# A nanobody against a Gemella FeS cluster biogenesis protein

The target was an FeS cluster biogenesis domain-containing protein from Gemella.

Target sequence: MANTDNQLILITDVAVGKFQEMLFDADKRDSYLKISIALEGTQMHYAIDIKDELEDGDKVLNFGDLKVLVNEEDELLLKGLEIDYVQDEYGSEFTLHNPNMIEIYDDEDGGCCGNGCCCG

Its site combined a helix, several strands and adjoining loops, with hydrophobic side chains bordered by acidic ones.

Starting nanobody: QVQLVESGGGLVQAGGSLRLSCAASGRISSIDHMGWFRQAPGKEREFVAAINLSGGRTYYADSVKGRFTISRDNAKNTVYLQMNSLKPEDTAVYYCAAFYAFRTSNPREYRLPYWGQGTQVTVSS

Co-folded model of the target and the binder:
């Protein structure tokens, strides 16, 4: 069956399964996975949180039994986001890619947290 | 839920070595990375090292590259941080973390960490 071309975000079946495992391990399997945009200075990054309740403007997207929240204020920036779970010779992890959003950055020295870390 | 138990901290002279351990238990099937963060008094918590549990890829902060080595024992669900050539500036509470890494265009990020209780490392001159 052809899927709708207007899906806000794409989450692969593998990634859906991994998110469900994550929620189960956190004892939150009935909770929502909220995806949002956060700004740190001039850089945008994705934020993923577990939420128990909807907030004003939240839209529910269903991926099987996985329930995902996207707030209407983030909708345009999140449109086209693709989430996968990949495995290569270095291991397994989630990937996030949005072909419709231009992630313009200089290749500057001193990235934020270095290899595999976050700012925080 | 995931539980993390650190051990191996203590007092050591500058130039010495310590090995930290962190054992994970509970519902651990979904976690993909484990690692170490540290927090010195009056400073923010900072990344030290991490390892991808399935593939073994390792990551280090610039301040510890060449001196610290992270490793894993999957049979025991345990990661280790071998800390060599210790300096007084390595003095901190070291926290084990288990987390999900997210590869993005730039920068690389992780989310939803579980934290241990922390173990004190003190390096005297």
């Amino acid at each position: 069956m052809a899927n709708t071309d207007n899906q806000l975000i794409l989450i692969t079946d593998v990634a859906v399964g991994k998110f469900q495992e994550m929620l189960f391990d956190a004892d939150k399997r009935d909770s929502y996975l909220k995806i949002s945009i956060a700004l740190e200075g001039t850089q945008m990054h994705y934020a993923i949180d577990i939420k128990d309740e909807l907030e004003d403007g939240d839209k529910v997207l269903n991926f099987g039994d996985l329930k995902v929240l996207v707030n209407e204020e983030d909708e345009l920036l999140l449109k086209g986001l693709e989430i996968d779970y990949v495995q290569d010779e270095y291991g397994s992890e989630f990937t996030l890619h949005n072909p419709n959003m231009i992630e313009i950055y200089d290749d500057e020295d001193g990235g934020c947290c270095g290899n595999g870390c976050c700012c925080g | 839920q995931v539980q993390l138990v650190e051990s191996g901290g203590g007092l050591v002279q500058a130039g010495g070595s310590l090995r930290l351990s962190c054992a994970a238990s509970g519902r651990i099937s979904s976690i993909d990375h484990m690692g170490w963060f540290r927090q010195a008094p009056g400073k923010e918590r900072e990344f030290v090292a991490a390892i991808n549990l399935s593939g073994g890829r390792t990551y280090y902060a610039d301040s510890v590259k060449g001196r610290f080595t992270i490793s894993r024992d999957n049979a025991k669900n345990t990661v280790y941080l071998q800390m060599n050539s210790l300096k007084p500036e390595d003095t901190a509470v070291y926290y084990c973390a288990a987390f999900y890494a997210f590869r993005t265009s730039n920068p690389r990020e992780y989310r939803l960490p579980y934290w241990g209780q922390g173990t004190q490392v003190t390096v005297s001159s």

Residues are numbered sequentially along each chain, not by an antibody scheme. Nothing was measured: all structures and effects on binding were computed predictions.

## 1. R to Y at position 103

In the binder's CDR3 loop, R103 formed salt bridges with target D88 and E93 and backbone hydrogen bonds with F94 and L96. With tyrosine, the binder ended up binding worse in the prediction. No reliable pose emerged, but losing a positive charge beside acidic residues was a plausible cause.

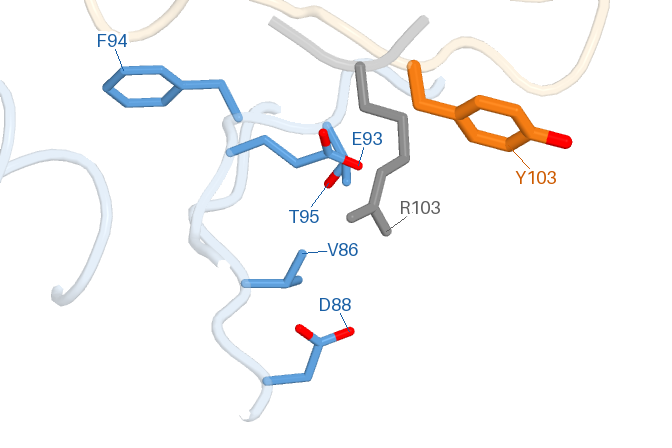
R (gray) to Y (orange) at position 103, with target D88, E93 and F94 in blue. Here and below, any dashes link polar atoms that lie close in one sampled model; the description keeps to bonds found in a majority of the models.

## 2. F to L at position 102

F102 in CDR3 lay against target F19, I48, F94 and L96. Compared with the working design, the leucine candidate showed a loss of predicted affinity. Its placement was uncertain; the smaller side chain may have underfilled this hydrophobic cluster.

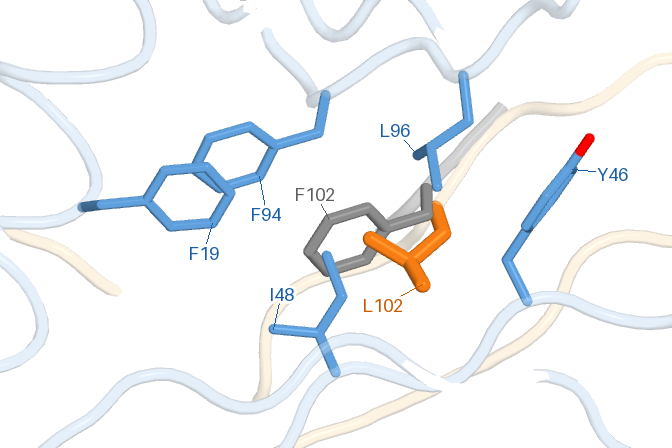
F to L at position 102, with target F19, I48, F94 and L96.

## 3. Y to K at position 110

Y110 in CDR3 rested on C117 and C118 in the target's tail. Taken alone, lysine appeared to disfavor binding in the model. The complex could not be placed confidently, though a flexible, charged chain may have been a poor replacement for a ring against cysteines.

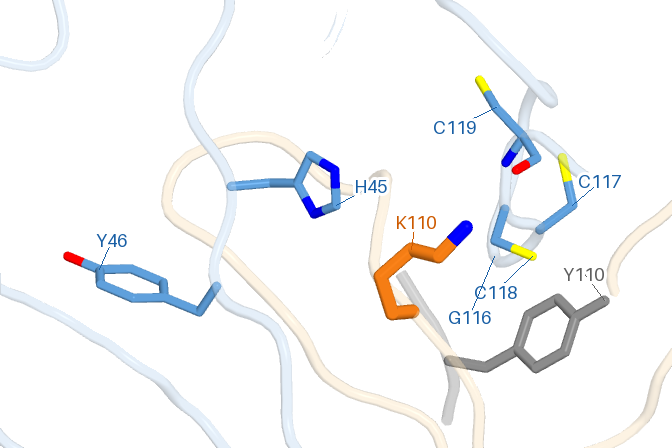
Y to K at position 110, overlaid on the earlier pose, with target C117 and C118.

## 4. N to L at position 52

N52 in CDR2 touched target G91 and hydrogen-bonded to the S92 backbone. The binder bearing leucine was predicted to engage the target less tightly than the working design. Its contacts were unresolved, but leucine's side chain cannot form that hydrogen bond, which probably mattered.

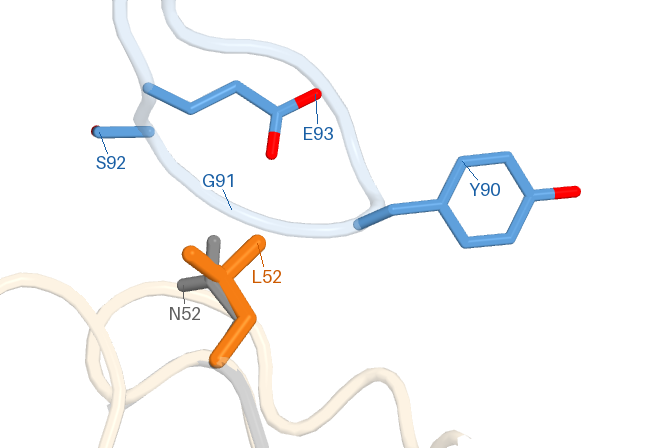
N to L at position 52, overlaid on the earlier pose, with target G91 and S92.

## 5. Y to S at position 100

Y100 in CDR3 contacted both M22 on the target's helix and F94 on a strand. The serine candidate's computed affinity came out behind the working design's. No dependable structure resulted; serine was presumably too small and polar to cover these hydrophobic residues.

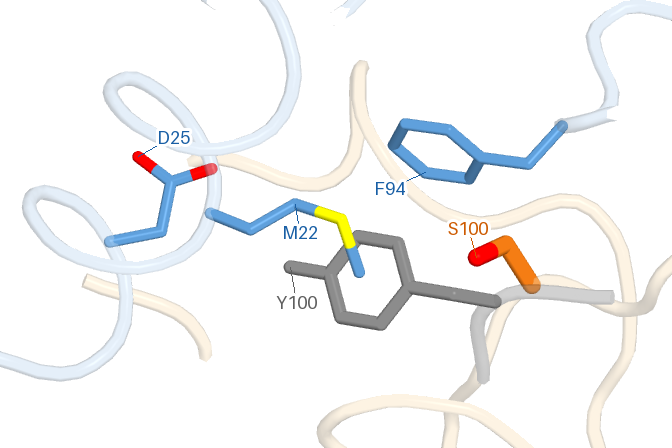
Y to S at position 100, with target M22, D25 and F94.

## 6. S to T at position 30

S30 in CDR1 sat against target E21 and hydrogen-bonded to D25 through both backbone and side chain. With threonine, predicted binding ended up worse. The pose was uncertain. Since the hydroxyl remained, the added methyl group may have crowded the helix.

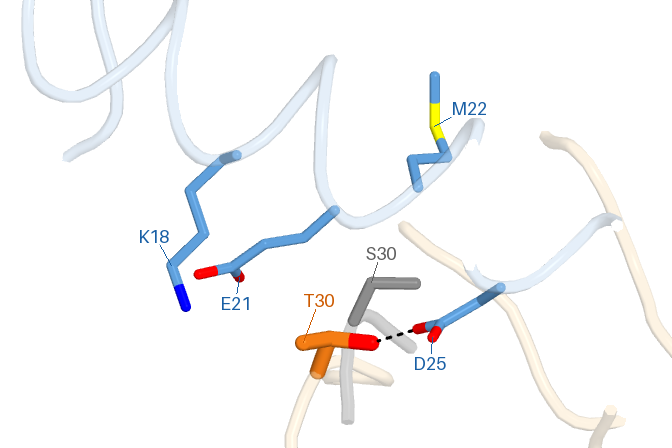
S to T at position 30, with target K18, E21 and D25.

## 7. Y to P at position 59

Y59 in CDR2 only grazed target E93. Relative to the working design, the proline candidate lost modelled affinity. It yielded no trustworthy pose, and so faint a contact explained little. Proline may instead have disturbed the binder's own backbone.

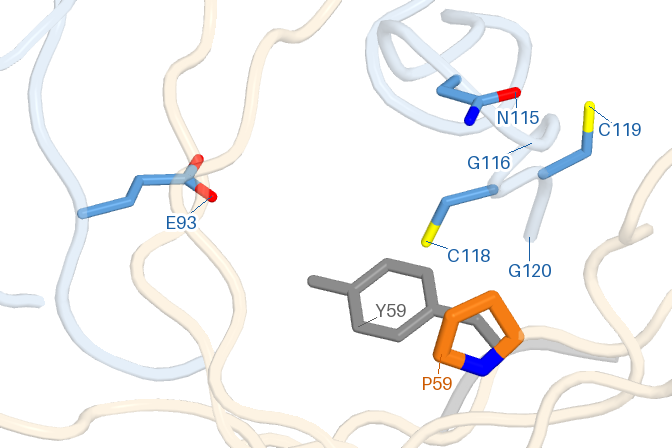
Y to P at position 59, with target E93 and C118.

## 8. R to G at position 111 and L to H at position 112

In CDR3, R111 hydrogen-bonded to the backbone of target Y46, while L112 lay against M22, D49 and I50. Taken together, the substitutions appeared to favor binding in the model, and this candidate became the working design.

The pose shifted: G111 made a backbone-to-backbone hydrogen bond with target I48, H112 met target A26, and binder E109 lost its hydrogen bond to target H45. Glycine may have let the loop approach the strand, but neither substitution could be credited separately.

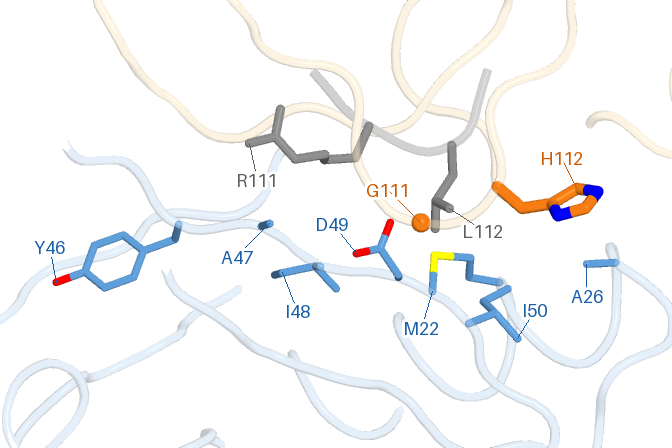
R to G at position 111 and L to H at position 112, with target M22, A26, Y46, I48 and I50.

## 9. A to L at position 101

In the shifted pose, A101 of CDR3 merely brushed target E93 and F94. The binder bearing leucine was predicted to engage more tightly than the working design, and the substitution was kept.

The pose moved again, restoring a backbone hydrogen bond to target F94 that alanine had made at the start. Binder S29 gained hydrogen bonds to target D25 and binder E109 regained its bond to H45, although R103 lost its salt bridge to target D88. The benefit probably came from reseating the interface.

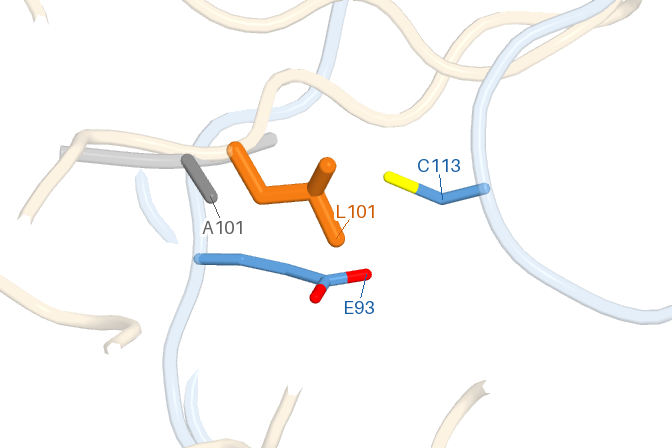
A to L at position 101, with target E93 and C113.

## 10. L to I at position 101

The binder's L101 paired its backbone with that of target F94. Set against the working design, the isoleucine candidate came out behind in predicted affinity. That hydrogen bond disappeared, although binder H112 gained one to the backbone of target I50. Branching next to the main chain may have hindered the pairing.

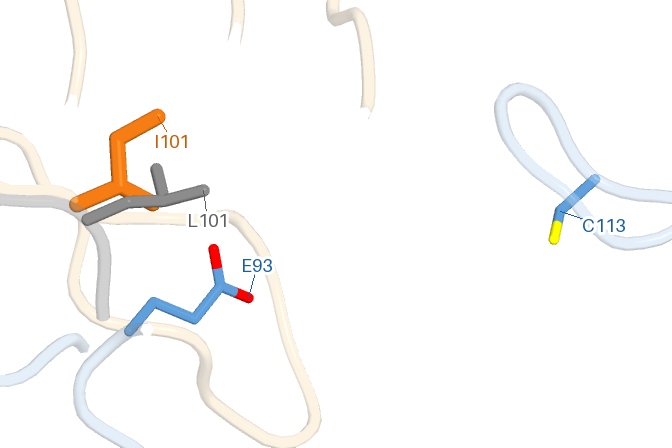
L to I at position 101, with target E93 and C113.

## 11. P to G at position 107

P107 in CDR3 made only glancing contact with target Q43, D106 and G111. With glycine, predicted binding ended up far better, and the substitution was carried forward. G107 had no persistent target partner, so contacts did not explain the gain. Removing proline's constraint may have let the loop settle more favorably.

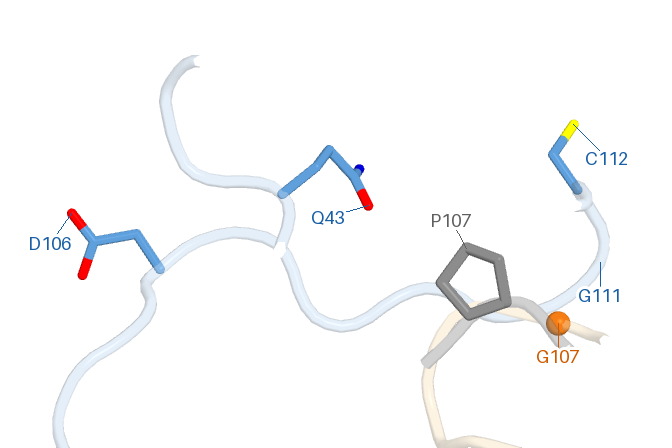
P to G at position 107, with target Q43, D106 and G111.

## 12. Y to N at position 59

The binder's Y59 still only skimmed target E93. Compared with the working design, the asparagine candidate showed essentially no change in computed affinity and was not adopted.

N59 made no lasting target contact. Binder R57 gained a salt bridge to target D88 and L101 settled against target E93, while binder R108 lost its bridge to E93. These changes may have balanced, and the ring itself seemed dispensable.

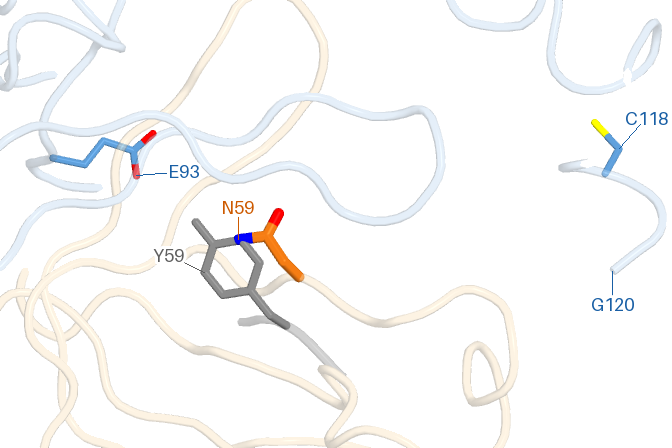
Y to N at position 59, with target E93, C118 and G120.

## 13. S to L at position 54 and L to Y at position 101

S54 in CDR2 hydrogen-bonded to the backbone of target S92, and binder L101 to that of F94. Together, the substitutions appeared to disfavor binding strongly in the model.

L54 lost the hydrogen bond and touched target Q87, whereas Y101 kept its backbone pairing. The missing polar contact, tyrosine's bulk, or both could have been responsible.

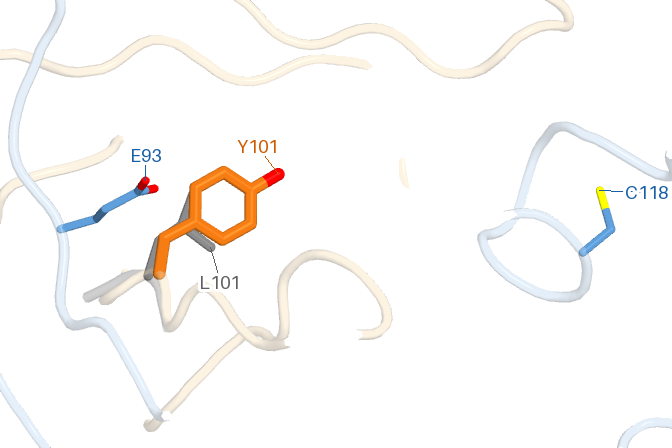
L to Y at position 101, with target E93 and C118.

## 14. E to F at position 109

E109 in CDR3 leaned against target H45. The binder bearing phenylalanine was predicted to hold the target more tightly than the working design, which it replaced.

F109 contacted target Y46, I48 and L96, and binder N106 gained contact with target Y105. The ring probably extended the hydrophobic cluster around binder F102, a surface poorly suited to a carboxylate.

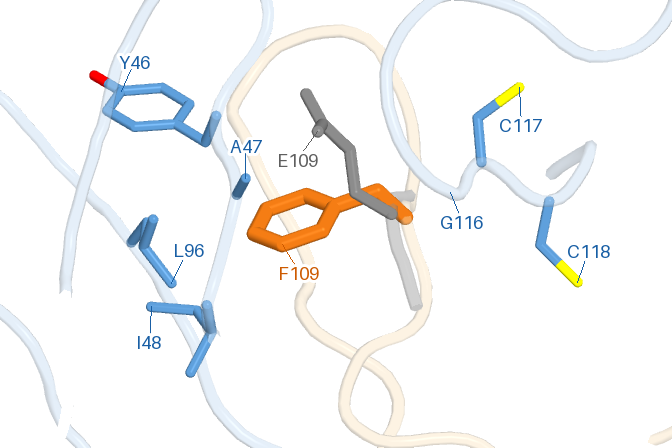
E to F at position 109, with target Y46, I48 and L96.

## 15. R to L at position 108

R108 in CDR3 formed a salt bridge with target E93. The leucine candidate's predicted affinity came out about even with the working design's, and arginine stayed. L108 only brushed target C112 and C117. The bridge apparently added little, perhaps because binder R103 also paired with E93.

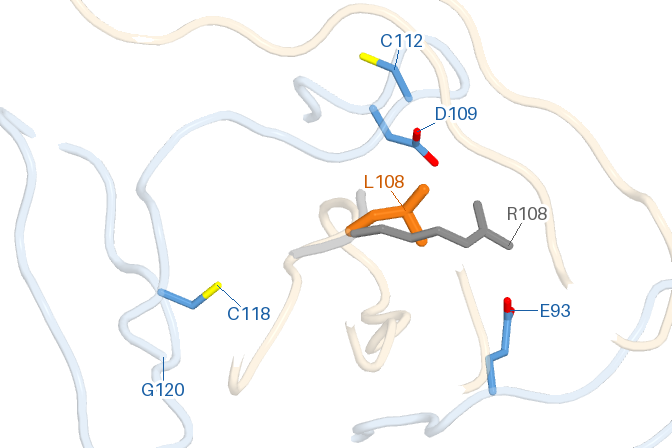
R to L at position 108, with target E93 and C112.

## 16. F to M at position 102

The binder's F102 remained among target F19, I48, F94 and L96. With methionine, modelled binding ended up far worse than the working design's. M102 retained the other contacts but lost F19, suggesting that a flexible chain could not fill the space as the ring did.

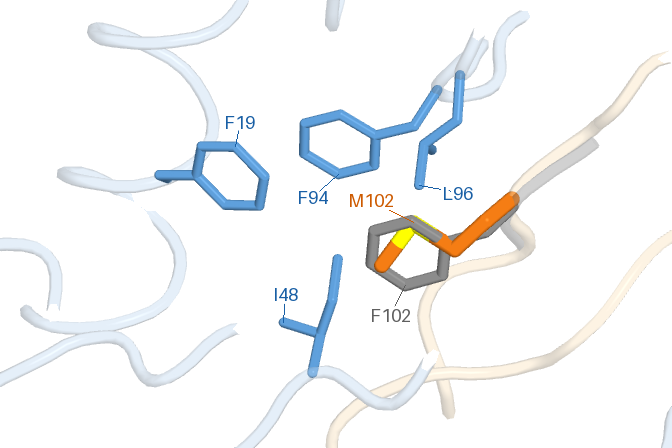
F to M at position 102, with target F19, I48, F94 and L96.

## The resulting design and the target's preferences

Candidate 14 was best overall, with a confidently modelled interface and far better predicted binding than the start. It carried A to L at position 101, P to G at 107, E to F at 109, R to G at 111 and L to H at 112.

Final sequence: QVQLVESGGGLVQAGGSLRLSCAASGRISSIDHMGWFRQAPGKEREFVAAINLSGGRTYYADSVKGRFTISRDNAKNTVYLQMNSLKPEDTAVYYCAAFYLFRTSNGRFYGHPYWGQGTQVTVSS

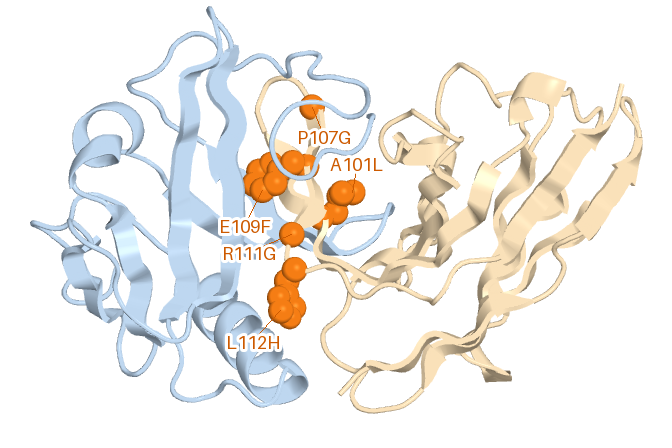
The final complex, with the target pale blue, the binder pale orange and side chains differing from the start as orange spheres.

The predictions favored an interface carried by CDR3, with aromatic rings at binder positions 100, 102 and 109 covering the target's hydrophobic surface. Binder L101 and R103 paired their backbones with the target strand bearing F94 and L96, and R103 supplied a positive charge for E93. Glycine was favored at binder position 107, as was the combination of G111 and H112. In the other loops, the favored design kept small polar side chains: S30 facing target D25, and N52 and S54 facing the target's S92 backbone.

Binder positions 59 and 108 tolerated asparagine and leucine, respectively. The predictions argued against removing the rings at 100, 102 or 110, giving up the charge at 103, placing leucine at 52 or proline at 59, introducing beta-branching at 30 or 101, and combining leucine at 54 with tyrosine at 101.